# Fitting a minibinder to a cupin domain

The binder covered a patch of strands and loops on a bacterial cupin type-2 domain-containing protein. The strands offered hydrophobic side chains alongside charged ones, while the loops added a phenylalanine, histidines and several acidic residues. Every structure and binding outcome described here was computed, and none was measured.

Target sequence: MFYNVLKAKDIIDIDHEKFEHKRLLEKDNSSLTIIGLKKDEIIDTHTSESDAAVYVIDGEIELHFDAEKFKLDKGEILMFKKDKEHKVLALKDSKFFLIKI

Starting minibinder, 89 residues: GSEEEARRMSLEELVENAARAARAKDKEGFVRYAREFARRYRELNPSEKGEKDARELFEEIEEAAEDMDTGAALYIEVLRRRLKRLQAQ

A model of the two together, with the target as the first chain:
């Protein structure tokens, strides 16, 4: 994978029977991960121990925090602080990067 | 021990307890319940496809457990999809 030019949307395929989470880079508490969700699937309420960003490669997702919801489509990014509880809902089949620093 | 307790749980209880462990960042508990689910899934699907699917479930537990934040939470969704599939049979 290193030293290969890839189209981000092609790094993973969305498969209803497979785990759609792939770490691309990792060092200490920092990481770059690509995640796929099928329409209507969720990542249930959780926290990140690091500050994080979500960048949508394809599709459309919502991030639900305690007081606010943020809808993101292709090309949009949301940055948020560590330890904030949230869940992720896919409004369409979606692929996104998760960046933790 | 705790593994024997997991063997007595229903599939629904295994998913629920794995999800509780994931929310609590309890890696040992998450892995225990997820592995018992995968083992039971294999028993319920004794075909070449079922064995392949179960092997994938076991392999994905280790990757999920390396990210007790997002990875584990996402893996619970995989378990829910598998449970729904079994219930439709």
């Amino acid at each position: 994978m290193f030293y290969n030019v890839l189209k981000a949307k092609d790094i993973i395929d969305i498969d209803h029977e497979k785990f759609e989470h792939k770490r691309l880079l990792e060092k200490d508490n920092s990481s770059l991960t690509i995640i796929g969700l099928k329409k209507d699937e969720i990542i249930d309420t959780h926290t990140s121990e690091s500050d994080a960003a979500v960048y949508v490669i394809d599709g459309e997702i919502e991030l639900h925090f305690d007081a606010e919801k943020f809808k993101l489509d292709k090309g949009e990014i949301l940055m948020f602080k560590k330890d904030k509880e949230h869940k992720v809902l896919a409004l369409k089949d979606s692929k996104f990067f998760l960046i933790k620093i | 021990g705790s593994e024997e307790e997991a063997r007595r749980m229903s599939l629904e209880e295994l998913v629920e307890n794995a999800a509780r462990a994931a929310r609590a960042k309890d890696k040992e508990g998450f892995v225990r319940y997820a592995r018992e689910f995968a083992r039971r899934y294999r028993e319920l699907n004794p075909s070449e496809k079922g064995e392949k699917d179960a092997r994938e479930l076991f392999e994905e537990i280790e990757e999920a457990a390396e990210d007790m934040d997002t990875g584990a939470a996402l893996y619970i969704e995989v378990l829910r999809r598998r449970l729904k599939r079994l219930q439709a049979q």

At the start, binder helices 4 and 5 gathered around target F19. The loop between them paired binder D67 with target R23 and K100, and arginines along helix 5 reached target E17, E41 and D44. Each step was made on, and compared with, the best design so far, called the baseline.

## Step 1. E60Y

In the model, E60Y appeared to leave the binder no better or worse at binding. Binder E60, on helix 4, had rested against target F19 and hydrogen-bonded to its backbone. The tyrosine gave up that bond and lay against both K18 and F19, perhaps an even trade of polar contact for packing. The baseline stayed unchanged.

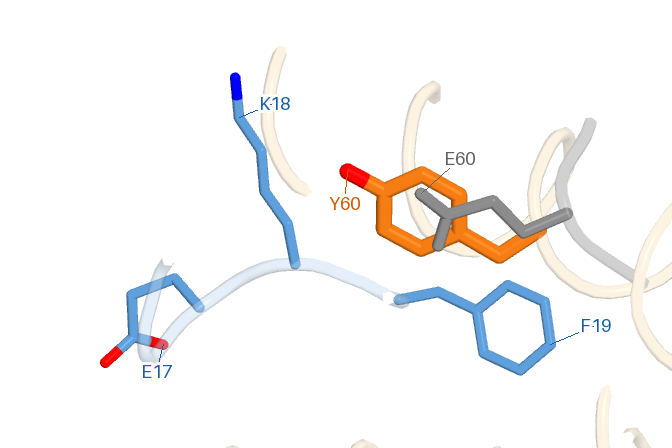
E60Y is shown with the old side chain in gray, the new one in orange, and target E17, K18 and F19 in blue. In every panel, a dashed line is a polar contact in that particular model; some don't hold up in repeat predictions, and the text doesn't count them.

## Step 2. A19S and E60Y

For A19S with E60Y, the predicted effect on binding was neutral. Binder position 19, on helix 2, made no lasting contact with the target as either alanine or serine. Y60 again touched target F19 without the glutamate's backbone hydrogen bond. The pair was set aside.

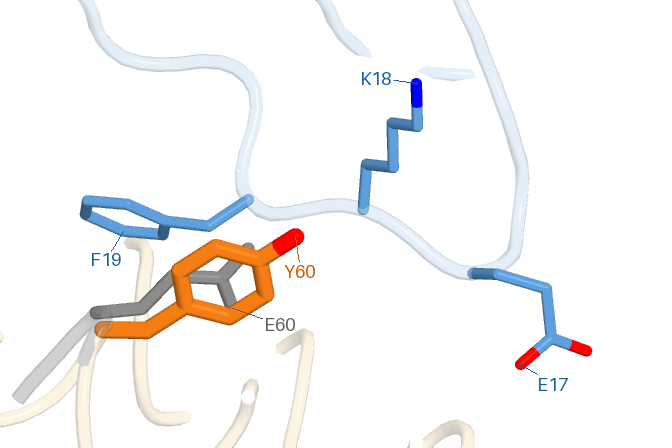
E60Y is shown beside target E17, K18 and F19.

## Step 3. S47P and E77R

The variant carrying S47P and E77R was predicted to bind about as tightly as the baseline. Binder loop position 47 had no steady partner before or after. On helix 5, E77 had sat against the similarly charged target E41, whereas arginine formed salt bridges with target E20 and E41, bonded to the G36 backbone and leaned on L37.

Binder D69 lost its packing against target T47, but the contacts do not really explain why the better charge match brought no gain. The baseline remained the starting design.

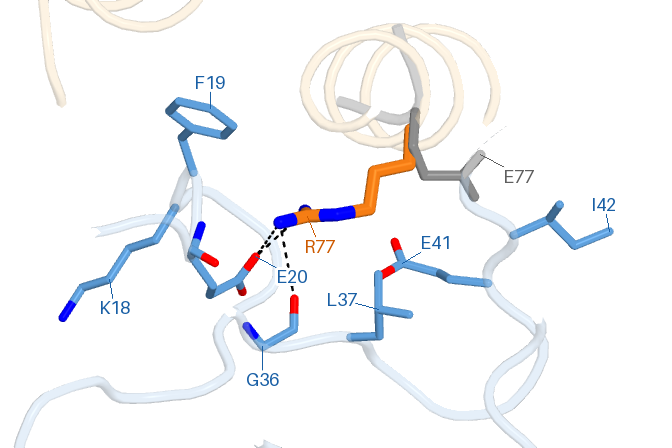
E77R is shown among target residues including E20, G36, L37 and E41.

## Step 4. R82V

Relative to the baseline, R82V lowered the predicted affinity. Binder R82, on helix 5, had held target E17 through a salt bridge and a backbone hydrogen bond, and the short, uncharged valine made no steady contact. Binder E60 and A64 also came away from target F19. New contacts elsewhere, including a salt bridge from binder E60 to target K18, apparently did not compensate, and the arginine was retained.

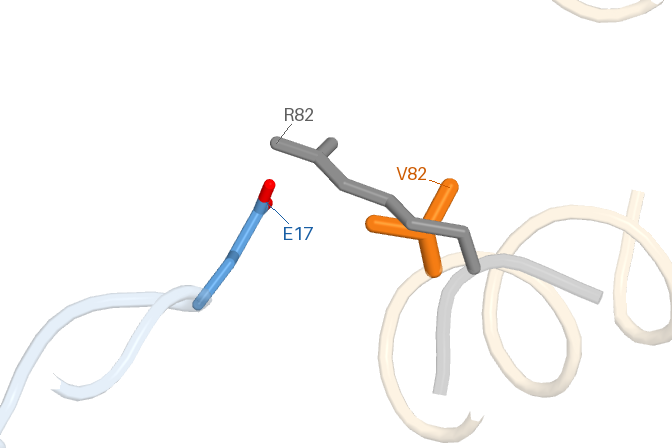
R82V is shown with target E17.

## Step 5. A64V

When A64V was introduced, binding was predicted to weaken. Binder A64, on helix 4, had fitted against target F19. Valine only grazed target H21, while binder E60 lost its hold on F19 and binder D69 left target T47. The branched side chain was probably too bulky for this close approach, and it was dropped.

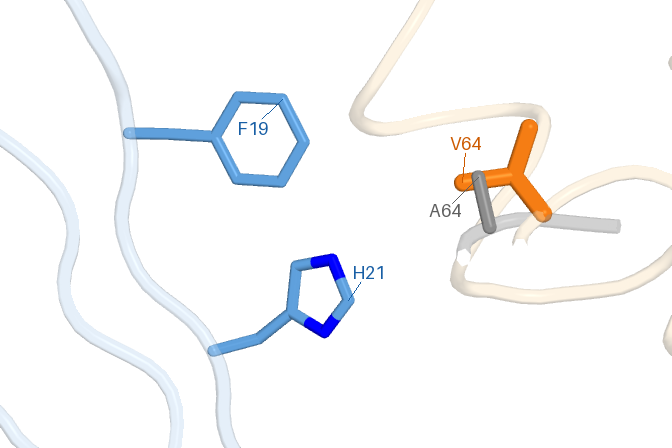
A64V is shown beside target F19 and H21.

## Step 6. E60Y and E77R

In the model, E60Y and E77R together appeared to make the binder better at binding. The binder shifted on the target. Y60 lay against target H21 and bonded to its backbone, while R77 replaced the like-charge encounter at target E41 with a salt bridge to E20, a hydrogen bond to H21 and packing against L37. Some contacts were lost, including binder A64 with target F19 and the salt bridge from binder D69 to target K100.

E60Y had been neutral alone, as had E77R alongside S47P, so the benefit may have depended on their combination. Both entered the baseline.

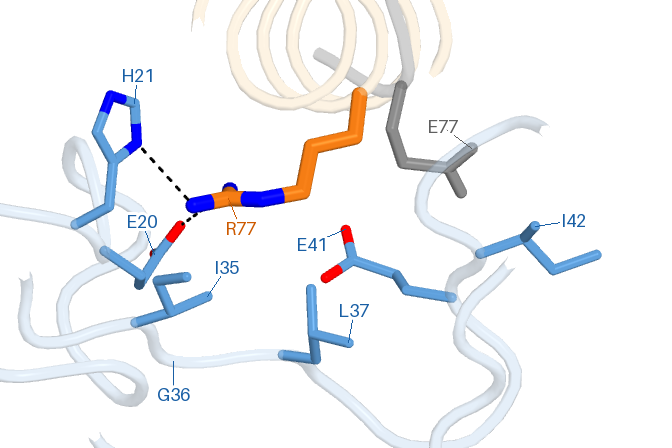
E77R is shown among target residues including E20, H21, L37 and E41.

## Step 7. L74Y

The computed effect of L74Y was favorable for binding. Binder L74, on helix 5, had nestled against target H21, I35 and I43. Tyrosine kept those neighbors and reached H46 and F96, suggesting that its ring filled space the leucine had left open. Elsewhere, the binder's own R23 engaged target T45 and E85, and binder K25 regained a hydrogen bond to the target T47 backbone. L74Y was carried forward.

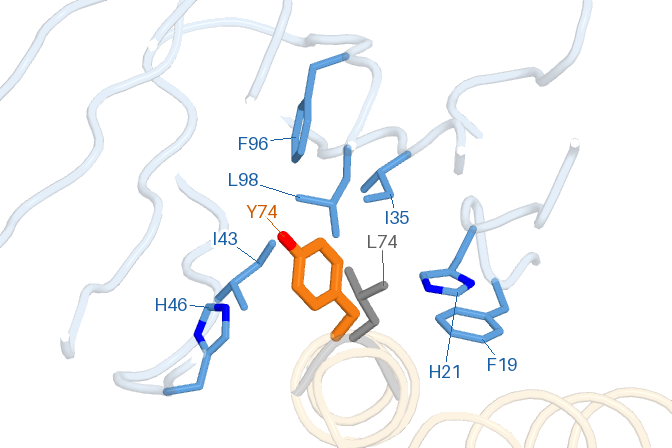
L74Y is shown with target F19, H21, I35, I43, H46, F96 and L98.

## Step 8. A64I

Against the baseline, A64I sharply lowered the predicted affinity. Binder A64 was by now back against target F19, but with isoleucine the binder could not be placed reliably, leaving no new contacts to interpret. Together with the valine result, this suggested very little spare room at position 64. Alanine stayed.

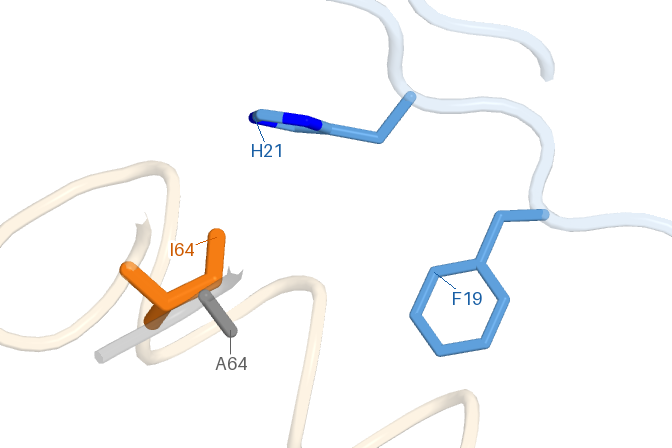
A64I is shown beside target F19 and H21.

## Step 9. Y75F

With Y75F introduced, binding was predicted to improve. This helix 5 residue leaned on target F19 both before and after losing its hydroxyl. Binder Y74 gained contact with target L98, while binder R82 lost its salt bridge to target E17. A less polar ring may have settled more comfortably here, though the contacts give no clear cause. Y75F joined the baseline.

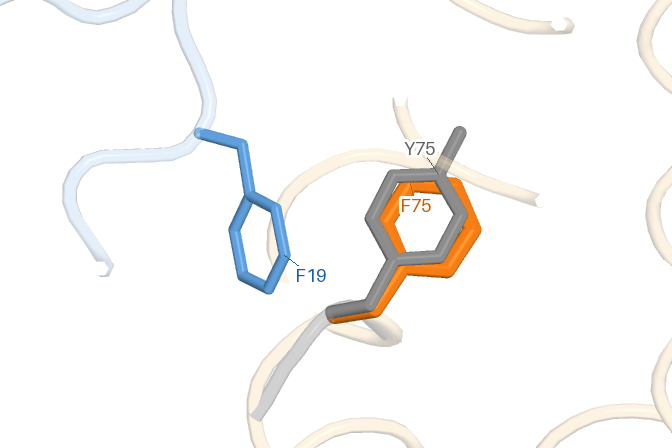
Y75F is shown next to target F19.

## Step 10. R82K

In the model, R82K appeared to leave binding no stronger or weaker. The binder's arginine had bonded to the backbone of target E17, and lysine formed a salt bridge with that residue instead. Unlike the earlier valine, both are long and positively charged, which may be what this position needed. The baseline kept R82.

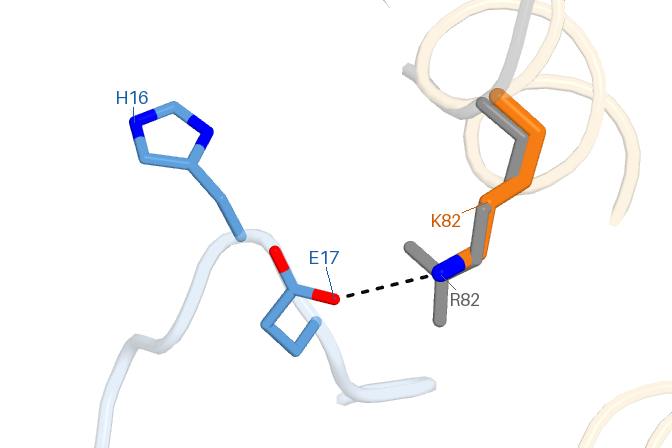
R82K is shown with target H16 and E17.

## Step 11. D53I and R85K

For D53I with R85K, the computed effect on binding was neutral. Isoleucine removed a negative charge on helix 4 near target E17 but found no steady contact of its own. On helix 5, lysine preserved the salt bridge to E17 and lost the arginine's hydrogen bond to target H16. Binder A64 also slipped off target F19. Gains and losses may have cancelled, and neither substitution was kept.

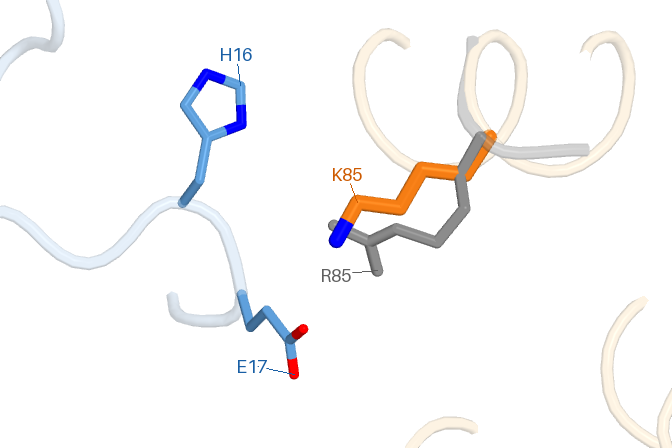
R85K is shown with target H16 and E17.

## Step 12. D67Q

The D67Q variant was predicted to bind less tightly than the baseline. In the binder's loop, D67 had formed salt bridges with target R23 and K100. Glutamine hydrogen-bonded to target R23 and S31, but a neutral amide was probably a poor replacement for a negative charge at this basic patch. Binder K25 also lost its bond to the target T47 backbone, and binder T70 replaced Y74 against target L98. The aspartate was retained.

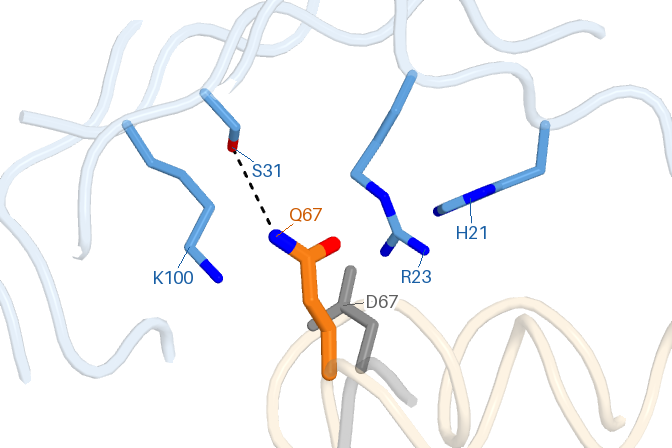
D67Q is shown among target H21, R23, S31 and K100.

## Step 13. A64D and G71P

Compared with the baseline, A64D and G71P together greatly reduced the predicted affinity. Binder A64 had rested on target F19, and G71, on helix 5, had just brushed F19 and H21. The variant yielded no trustworthy bound arrangement. Aspartate may have forced a charge against the aromatic ring, or proline may have strained the backbone, but their effects could not be separated. Both were discarded.

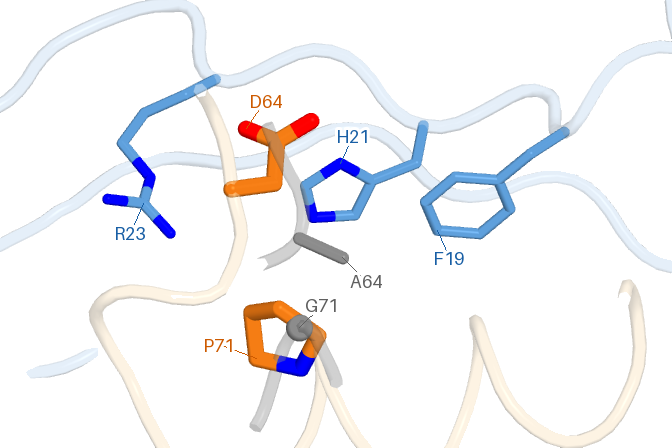
G71P and A64D are shown with target F19, H21 and R23.

## Step 14. Y60R and D69L

When Y60R and D69L were introduced, binding was predicted to weaken severely. Binder Y60 had covered target K18 and F19, while loop residue D69 had bonded to the target E49 backbone and paired with K100. The variant's position on the target was too uncertain to read. Leucine cannot make those polar contacts, and arginine would bring a positive charge near K18, so either could have contributed. Neither was kept.

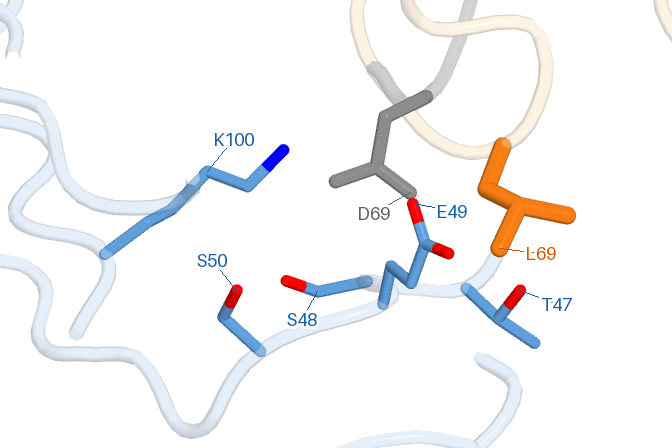
D69L is shown with target T47, S48, E49, S50 and K100.

## Step 15. D53E

In the model, D53E appeared to make little difference to binding. The longer side chain on helix 4 still placed a negative charge near target E17, so the local chemistry was much the same. The baseline kept D53.

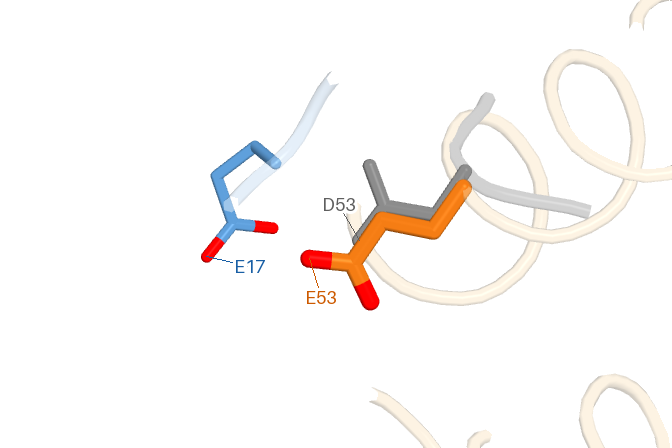
D53E is shown near target E17.

## Step 16. A64T and R77Y

For A64T with R77Y, the predicted effect on binding was strongly unfavorable. Threonine lost the alanine's contact with target F19. Tyrosine still lay against target L37 and E41 and bonded to the K38 backbone, but it gave up the arginine's salt bridges to E20 and E41 and its backbone bonds to E20 and G36. Crowding at binder position 64 and loss of charge at 77 were both plausible causes. The pair was rejected.

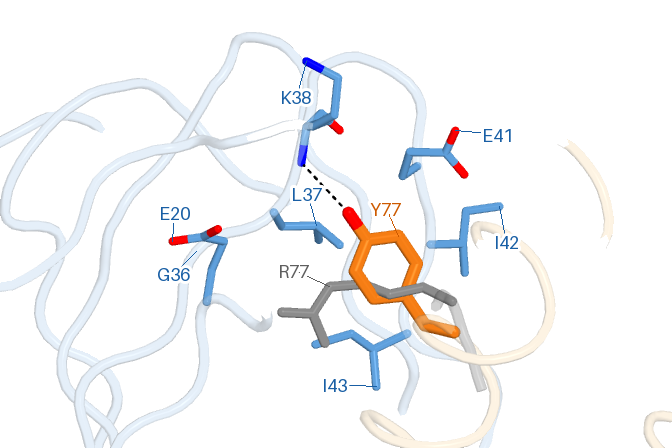
R77Y is shown among target residues including E20, L37, K38 and E41.

## Step 17. T70L and Y74V

The variant with T70L and Y74V was predicted to bind far less tightly than the baseline. In the binder's loop, leucine reached target I35 and L98 but surrendered the threonine's hydrogen bond to K100. Valine touched only target H21 and I43, a fraction of the surface that Y74 had covered. Binder D67 also lost its salt bridge to K100. Reduced packing and disrupted polar contacts may both have mattered, and neither substitution was kept.

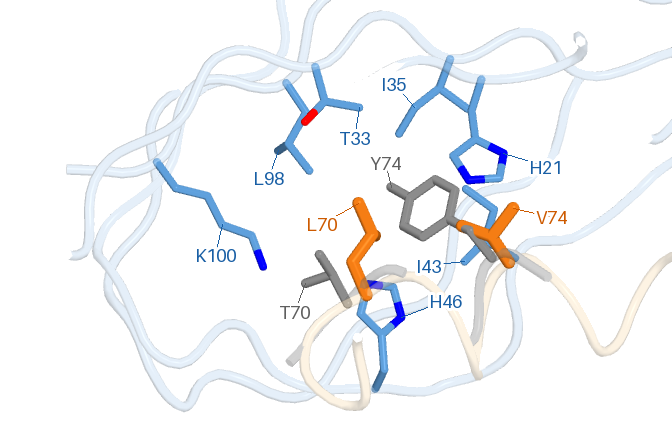
Y74V and T70L are shown among target residues including H21, I35, I43, L98 and K100.

## What this target wants from a binder

The best design carried E60Y, L74Y, Y75F and E77R. It was predicted to bind far better than the starting design, with a confidently modelled interface.

Final sequence: GSEEEARRMSLEELVENAARAARAKDKEGFVRYAREFARRYRELNPSEKGEKDARELFEYIEEAAEDMDTGAAYFIRVLRRRLKRLQAQ

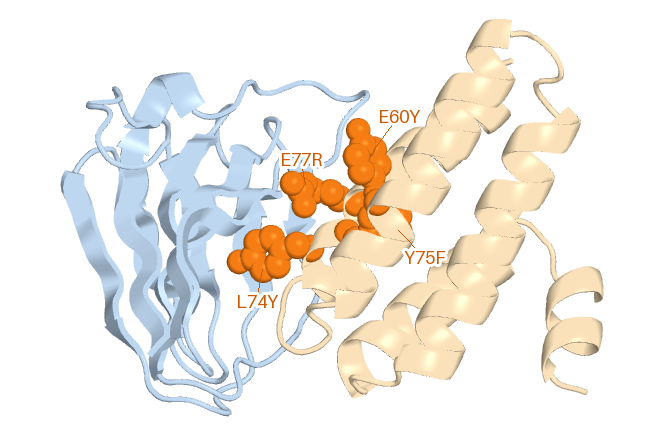
The final complex is shown with the target in pale blue, the binder in pale orange, and side chains that differ from the start as orange spheres.

The predictions favored an aromatic center. Tyrosine at binder position 74 spread across target H21, I35, I43, H46, F96 and L98, while binder Y60, F75, V78 and the small A64 surrounded target F19.

Around that center, they favored complementary charges. Binder R77, which helped in combination with Y60, joined R81 in pairing with target E20 and E41. Long, positive side chains at binder positions 82 and 85 suited target E17, with lysine apparently tolerated. At the basic patch of target R23 and K100, aspartate was preferred at binder position 67, with D69 and T70 also engaging K100. Binder position 53 seemed permissive.

The predictions argued against enlarging binder A64, neutralizing D67 or replacing R82 with a short hydrophobic residue. Less directly, because these were tested only in pairs, they also discouraged proline at 71, arginine at 60, leucine at 69 or 70, a small side chain at 74, and trading R77 for tyrosine.